# Designing a nanobody against an iron ABC transporter

The target is a protein from an iron ABC transporter, one of a family that uses ATP to move substrates across membranes.

Target sequence: MINVKNLSFSIGTRPLFDSLSFSVPEGQVCAVLGANGRGKTTLLRLILGLDACQQGEIELAADAAFVPQLAESPFSYDVATMVSMGRVRRLPWYAVPGKKDREIVAECLAWLGLSMLAEQPFNRLSGGEKQRVMIARALACEPRILLLDEPTSALDLHNQDNVLSVLKTLAAERGMTILFTSHSPQHALHVADYALMLWPGSGAEFGQVPQAITEERLQRLYQIPIALTDVVREARAVRGVVPLFR

The site combined helices, strands and loops, and the starting binder was a 126-residue nanobody.

Starting nanobody: QVQLVESGGGLVQAGGSLRLSCAVSGRISSASPMGWFRQAPGKEREFVATIFSLLGIRLYADSVKGRFTISRDTAKNMVFLQMNSLKIEDTALYYCAVENLYSGPFGGLVPGDAYWGQGTQVTVSS

Structure prediction before any mutation:
Amino acid sequence: MINVKNLSFSIGTRPLFDSLSFSVPEGQVCAVLGANGRGKTTLLRLILGLDACQQGEIELAADAAFVPQLAESPFSYDVATMVSMGRVRRLPWYAVPGKKDREIVAECLAWLGLSMLAEQPFNRLSGGEKQRVMIARALACEPRILLLDEPTSALDLHNQDNVLSVLKTLAAERGMTILFTSHSPQHALHVADYALMLWPGSGAEFGQVPQAITEERLQRLYQIPIALTDVVREARAVRGVVPLFR
Amino acid sequence: QVQLVESGGGLVQAGGSLRLSCAVSGRISSASPMGWFRQAPGKEREFVATIFSLLGIRLYADSVKGRFTISRDTAKNMVFLQMNSLKIEDTALYYCAVENLYSGPFGGLVPGDAYWGQGTQVTVSS
């Protein structure tokens, strides 16, 4: 569904990717792991075609939608307007959203539990509500591929759980192909089928979860010792990621 | 390269009307939303109105609904604010703004940088 072949890209003289190859099958979830500043957002921009590849090829087998990292806007859009932005690609350049588009927006809002907030200003929402609105906007594009940039990074644990649950549901029940960036190996263990690990420098490695996520690889990735431990509660086994801070 | 120039401000009696104009020069998508904001002395800048022609949407602050009307001439790269039934509380420096949105191949728009004018003063007297 997502195919990246021999991607190389530099900002100035700083190489970010050197012959990077990986593929994400249909309906699968890939987590892109790496330290802040490594190039996770740049990779998403290249996949989306917002920046041109310098070398290599990127192929998407279906329409993609993007959930960017949240940013401040001086404009006071309401929630319905924010989600309606997702309909723009489905319209001829001369048209505005009509009845069908409003129905799709309403369905996306309802699915994410936002119907009662539709007329509220986006900027007044909690971070968790804002993130759900951004996902609803992406879903209004009616995509088969969903790309998310740090979808949990500004959220408390409760809202992180909600977002991760949404991603699992989109993949399992709607067959969505998902690629998301994160600095949390715990989130990758929880929802991802594959991990793309962006090493310091310009190298990377792609593999299946949970096998790809090892203590040695996590230490290489984040440059601190990290322990993996299994926790069992009420017939659930959860693998915990424990950074060993000095 | 993007410049916004507001005009049409001035002194007006309460209950009167003014029409503000904003001319946009430089490279900006006709799909980008444009809006008006205002700042009274000692207060923070506040939202007044937005026109998002691509979505067929006009939004207004509660304090101006029914009194102000935003419109846009896309061919001339202009946006207008018709202000009726002006109140002393409407006294402020009025700014025009445009938000640079991306509509890329993924079909979503990303809120981003905004471009601002220098403002035009509106003073409402009793």

Residues are numbered sequentially along each chain, without an antibody numbering scheme. All structures and binding outcomes here were computed, and none was measured.

Initially, the nanobody's framework met target Pro74, Phe75 and Ser76. CDR2 lay mainly along the helix bearing target Thr81, Met85 and Val88, while CDR3 stretched from target Phe75 to Leu48. Each step edited the baseline, meaning the best nanobody so far.

1. Ser53→Tyr/Ala97→Pro was predicted to impair binding severely. In CDR2, Ser53 had only grazed target Val96, while Ala97 in CDR3 had rested against target Phe75. The variant could not be placed reliably on the target. Tyrosine may have been too bulky, or proline may have distorted the base of CDR3. Neither edit was kept.

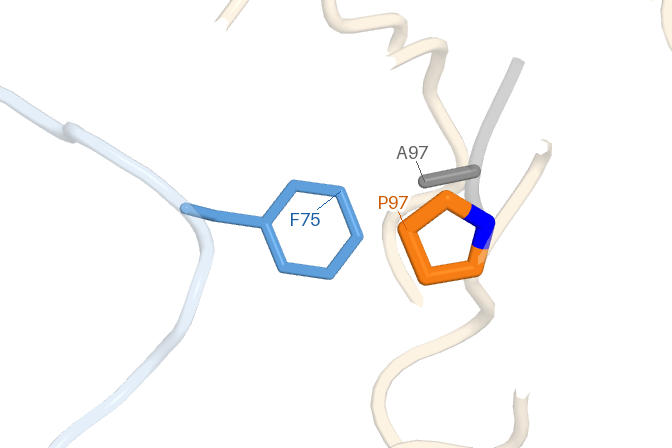
Ala97→Pro beside target Phe75, with the old side chain gray, the new one orange and target residues blue. Dashes in these pictures mark polar contacts in a single prediction; the text follows the consensus of the predictions, so the two can differ.

2. Phe52→Trp, in CDR2, was also predicted to impair binding severely, and was dropped. The phenylalanine had packed against target Tyr77 and Met85, but with tryptophan no convincing complex emerged. The space there probably could not take the larger double ring.

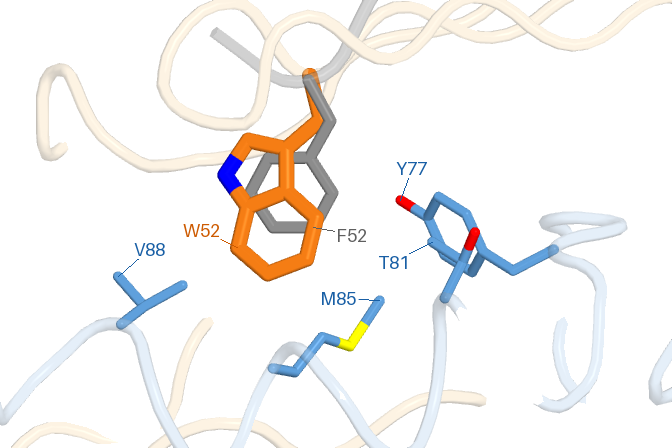
Phe52→Trp with target Tyr77, Thr81, Met85 and Val88.

3. Leu54→Arg/Ser103→Glu was predicted to improve binding and became the baseline. In CDR2, Arg54 preserved leucine's packing on target Val88 and added a hydrogen bond to the backbone of target Ala95. Arginine suits such a spot, with a hydrocarbon stem for packing and a tip that donates hydrogen bonds. In CDR3, Glu103 also leaned on Val88, where serine had made no lasting contact. Either edit could have contributed.

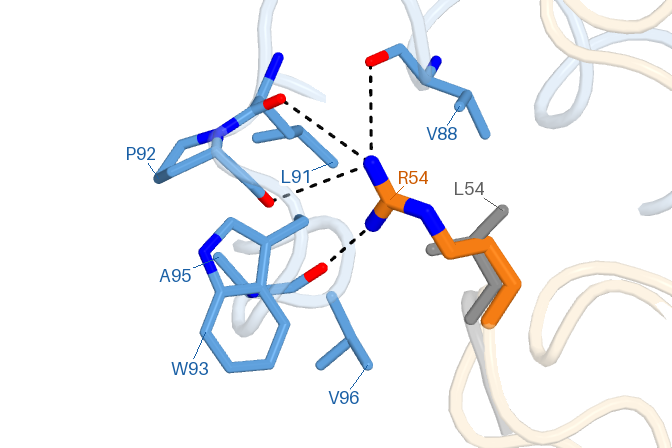
Leu54→Arg with target Val88 and the loop residues from Leu91 to Val96.

4. Phe106→Asn, in CDR3, left predicted binding essentially unchanged and was not adopted. The ring had packed against target Leu48, Leu60 and Ala64, whereas Asn106 made a backbone-to-backbone hydrogen bond with Ala64. Binder Pro105 gained a backbone hydrogen bond to target Arg89, and binder Val110 met target Phe66. These gains may have offset the lost packing.

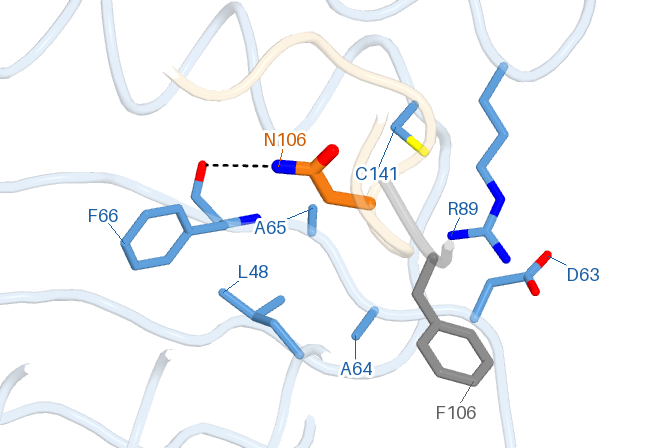
Phe106→Asn with target residues including Leu48, Ala64, Phe66 and Arg89.

5. With Leu55→Phe/Glu99→Arg, the model predicted sharply impaired binding, so the baseline stood. Leu55 in CDR2 had nestled against target Ser84, Met85 and Pro97. Glu99 in CDR3 had hydrogen-bonded to target Ser73 and Tyr77 and packed on Phe75 and Tyr77. The variant had no dependable binding mode. Replacing a hydrogen-bond acceptor with a longer, positive donor was a plausible cause, though this step could not separate the edits.

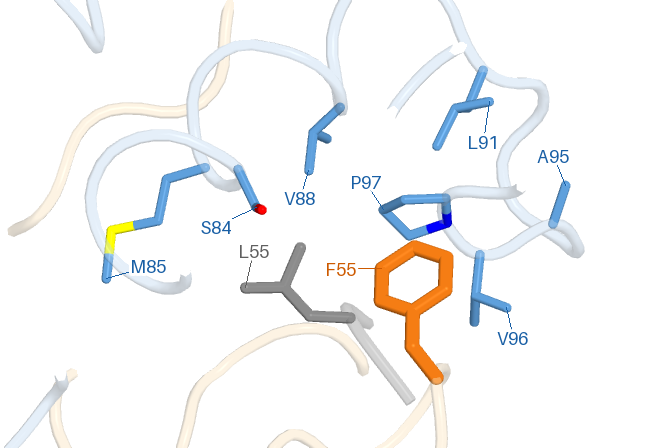
Leu55→Phe, laid onto the earlier design's pose, with target residues including Ser84, Met85 and Pro97.

6. Gly107→Ser/Pro111→Tyr, both in CDR3, made no appreciable difference to predicted binding. Like the glycine, Ser107 merely brushed the target around Ala64 and Arg89. Tyr111 reached target Met82, where proline had lacked a steady partner, but binder Phe106 lost its packing on Ala64. Gain and loss perhaps cancelled, and the pair was set aside.

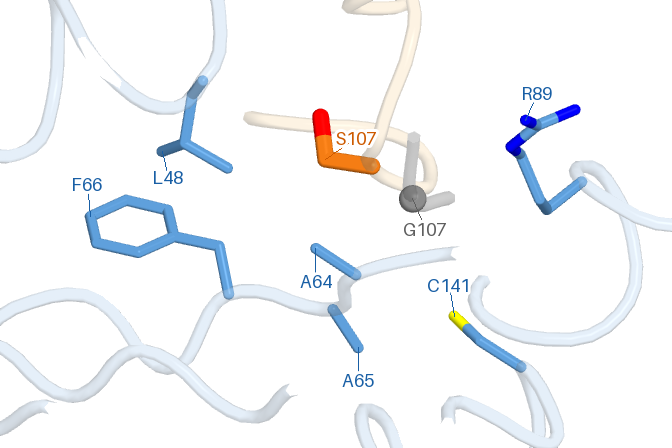
Gly107→Ser with target residues including Leu48, Ala64, Phe66 and Arg89.

7. Arg54→Leu/Glu103→Asp was predicted to impair binding and was rejected. Leu54 still packed on target Val88 but could not hydrogen-bond to Ala95. The shorter Asp103 left Val88 for a salt bridge with target Arg89. Neither that bridge nor new CDR3 contacts with target Ala64 and Phe66 compensated. The result fitted a useful role for Arg54, although position 103 had again changed alongside it.

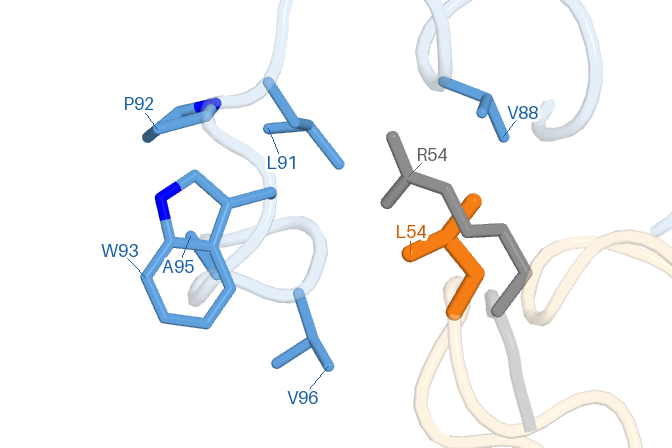
Arg54→Leu with target Val88, Ala95 and neighboring loop residues.

8. Thr50→Leu, in CDR2, was predicted to improve binding and was carried forward. Threonine had packed only on target Phe75, while leucine reached Tyr77 as well. A longer, wholly nonpolar side chain probably covered these two aromatic rings more fully.

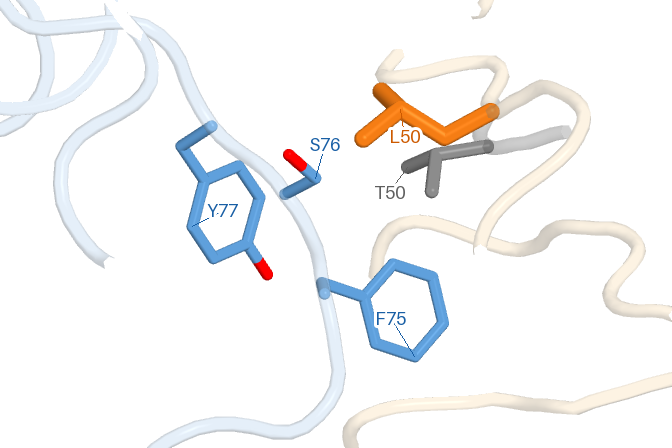
Thr50→Leu with target Phe75, Ser76 and Tyr77.

9. Ala114→Val, late in CDR3, was likewise predicted to improve binding and joined the baseline. Alanine had scarcely reached target Pro74, and valine's extra methyl groups packed against it, plausibly filling a gap. Elsewhere, binder Arg54 gained a hydrogen bond to the backbone of target Leu91, while binder Phe52 and Pro105 lost contact with target Thr81 and Leu50, respectively.

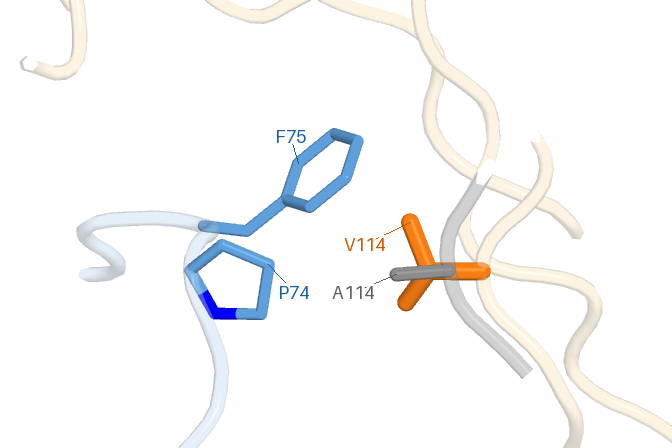
Ala114→Val with target Pro74 and Phe75.

10. For Leu55→Ser/Pro105→Phe, the prediction was greatly impaired binding, and both edits were discarded. Ser55 kept target Pro97 but lost Ser84 and Met85. In CDR3, Phe105 packed on target Leu50, where proline had met Gly49. Binder Arg54 also let go of target Val88 and Leu91, bonding to the Trp93 backbone instead. A small polar residue may have loosened CDR2's hold on the helix, though removing proline could also have unsettled CDR3.

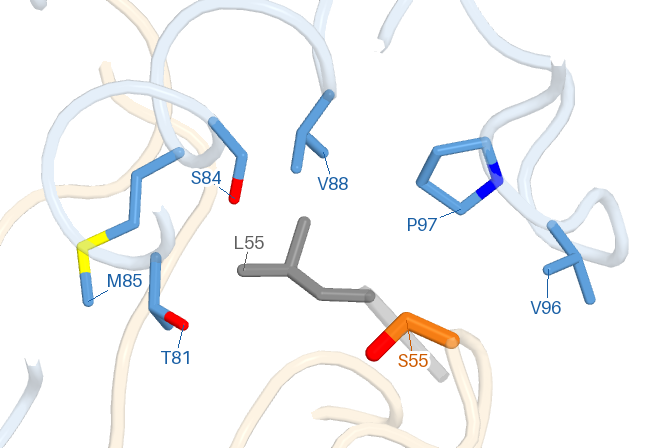
Leu55→Ser with target residues including Ser84, Met85, Val88 and Pro97.

11. Glu99→Gly was predicted to impair binding drastically and was not kept. The hydrogen bonds to target Ser73 and Tyr77 vanished, leaving only a glancing contact with Phe75. The nanobody shifted, pulling its Pro33 off target Phe75 and Tyr77 and its Phe52 off Met85. The glutamate thus appeared to hold the surrounding interface in register.

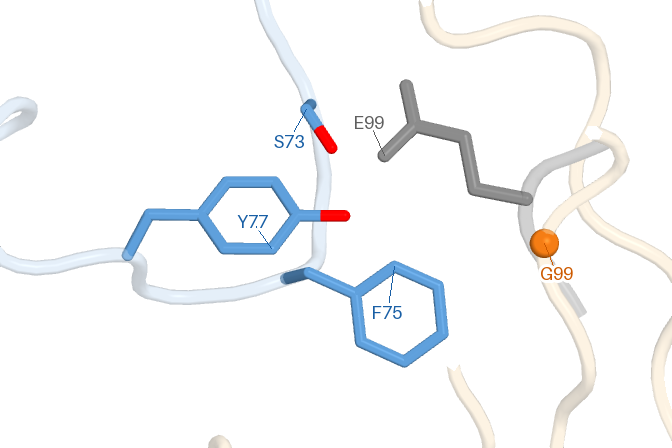
Glu99→Gly with target Ser73, Phe75 and Tyr77.

12. Asn100→Gln/Phe106→Asn, both in CDR3, was predicted to improve binding and gave a new baseline. Position 100 had no steady target contact before or after. Asn106 retained packing on target Leu48 and Leu60, hydrogen-bonded to the Ile47 backbone, and paired its own backbone with those of Leu48 and Ala64. Binder Gly108 also bonded to Ala64, although binder Phe52 lost target Tyr77. This network offered a likely explanation, but Asn106 alone had been neutral in step 4, so Gln100 or the intervening edits may have mattered.

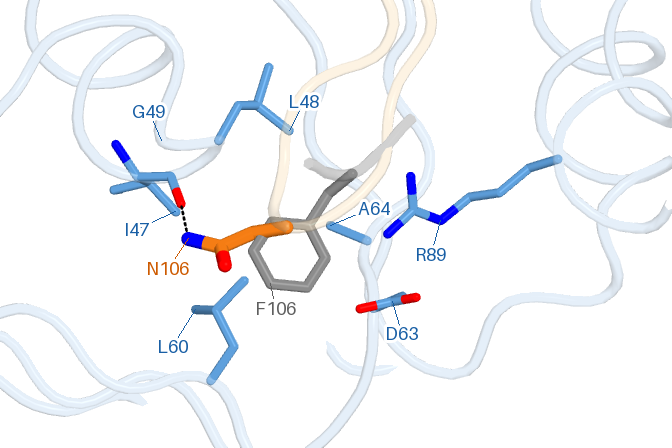
Phe106→Asn with target residues including Ile47, Leu48, Leu60 and Ala64.

13. Glu99→Arg was predicted to impair binding severely, leaving the baseline in place. The glutamate had still linked target Ser73, Phe75 and Tyr77, and with arginine no credible complex formed. This edit could therefore have sufficed for the loss in step 5. Together with step 11, it suggested that the position needed glutamate's reach and its hydrogen-bond acceptors.

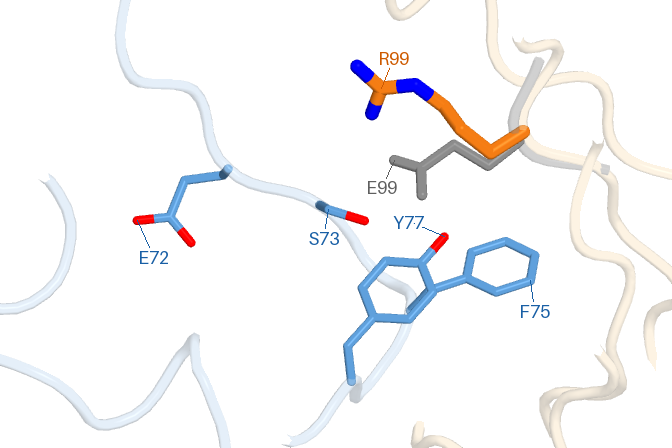
Glu99→Arg, laid onto the earlier design's pose, with target Glu72, Ser73, Phe75 and Tyr77.

14. Leu50→Thr/Gly108→Ala was predicted to impair binding heavily and was dropped. Thr50 kept target Phe75 but gave up Tyr77, reversing step 8. In CDR3, Ala108 lost glycine's backbone hydrogen bond with target Ala64, and binder Gly104 lost its bond to target Arg89. Even a methyl group may have disturbed this closely fitted loop, but its share of the loss was not isolated.

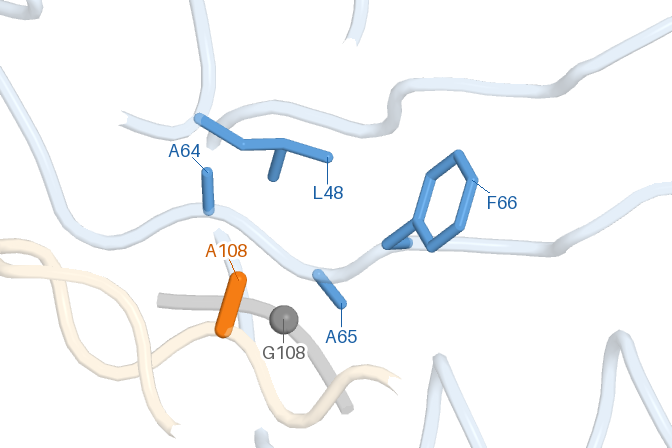
Gly108→Ala with target Leu48, Ala64, Ala65 and Phe66.

15. Leu55→Phe/Gly107→Ser was predicted to impair binding greatly and was rejected. Phe55 kept leucine's partners, target Ser84, Met85, Val88 and Pro97, so its contacts did not explain the loss. Ser107 packed on target Leu48 and gained a backbone hydrogen bond to Arg89, but binder Asn106 and Gly108 both lost their bonds with target Ala64. Serine had been tolerated in step 6, so it may have conflicted specifically with the newer loop arrangement, or Phe55 may have fitted poorly.

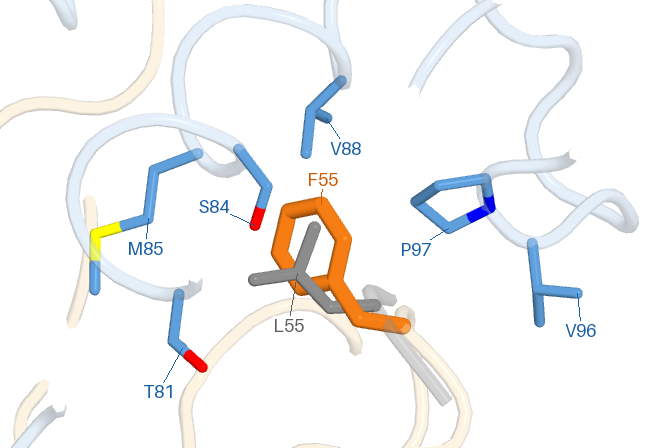
Leu55→Phe with target residues including Ser84, Met85, Val88 and Pro97.

The best design came from step 12 and carried Thr50→Leu/Leu54→Arg/Asn100→Gln/Ser103→Glu/Phe106→Asn/Ala114→Val. It was predicted to bind far better than the starting nanobody, with a confidently modelled interface.

Final nanobody: QVQLVESGGGLVQAGGSLRLSCAVSGRISSASPMGWFRQAPGKEREFVALIFSRLGIRLYADSVKGRFTISRDTAKNMVFLQMNSLKIEDTALYYCAVEQLYEGPNGGLVPGDVYWGQGTQVTVSS

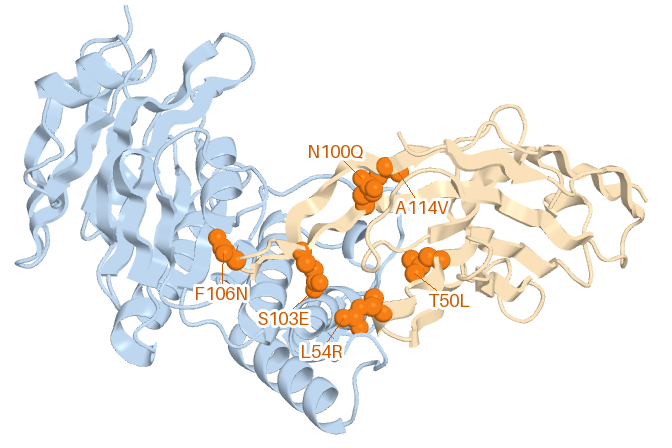
The whole final complex, with the target pale blue, the binder pale orange and side chains that differ from the start as orange spheres.

Against the target's Ser73–Tyr77 loop, the predictions favored binder Glu99 for hydrogen bonding, surrounded by nonpolar packing from Leu50, Val114 and the framework's Phe37, Phe47 and Trp116. At target Met85 and Val88, they favored binder Phe52 and Leu55, with Arg54 reaching the target's backbone. Near target Ile47, Leu48 and Ala64, they favored a CDR3 that hydrogen-bonded to the backbone through Asn106 and Gly108.

The clearest things to avoid were glycine or arginine at binder position 99 and tryptophan at 52. Replacing binder Leu55, Ala97 or the glycines following Asn106 also looked risky in the predictions, though those edits were only tried in pairs.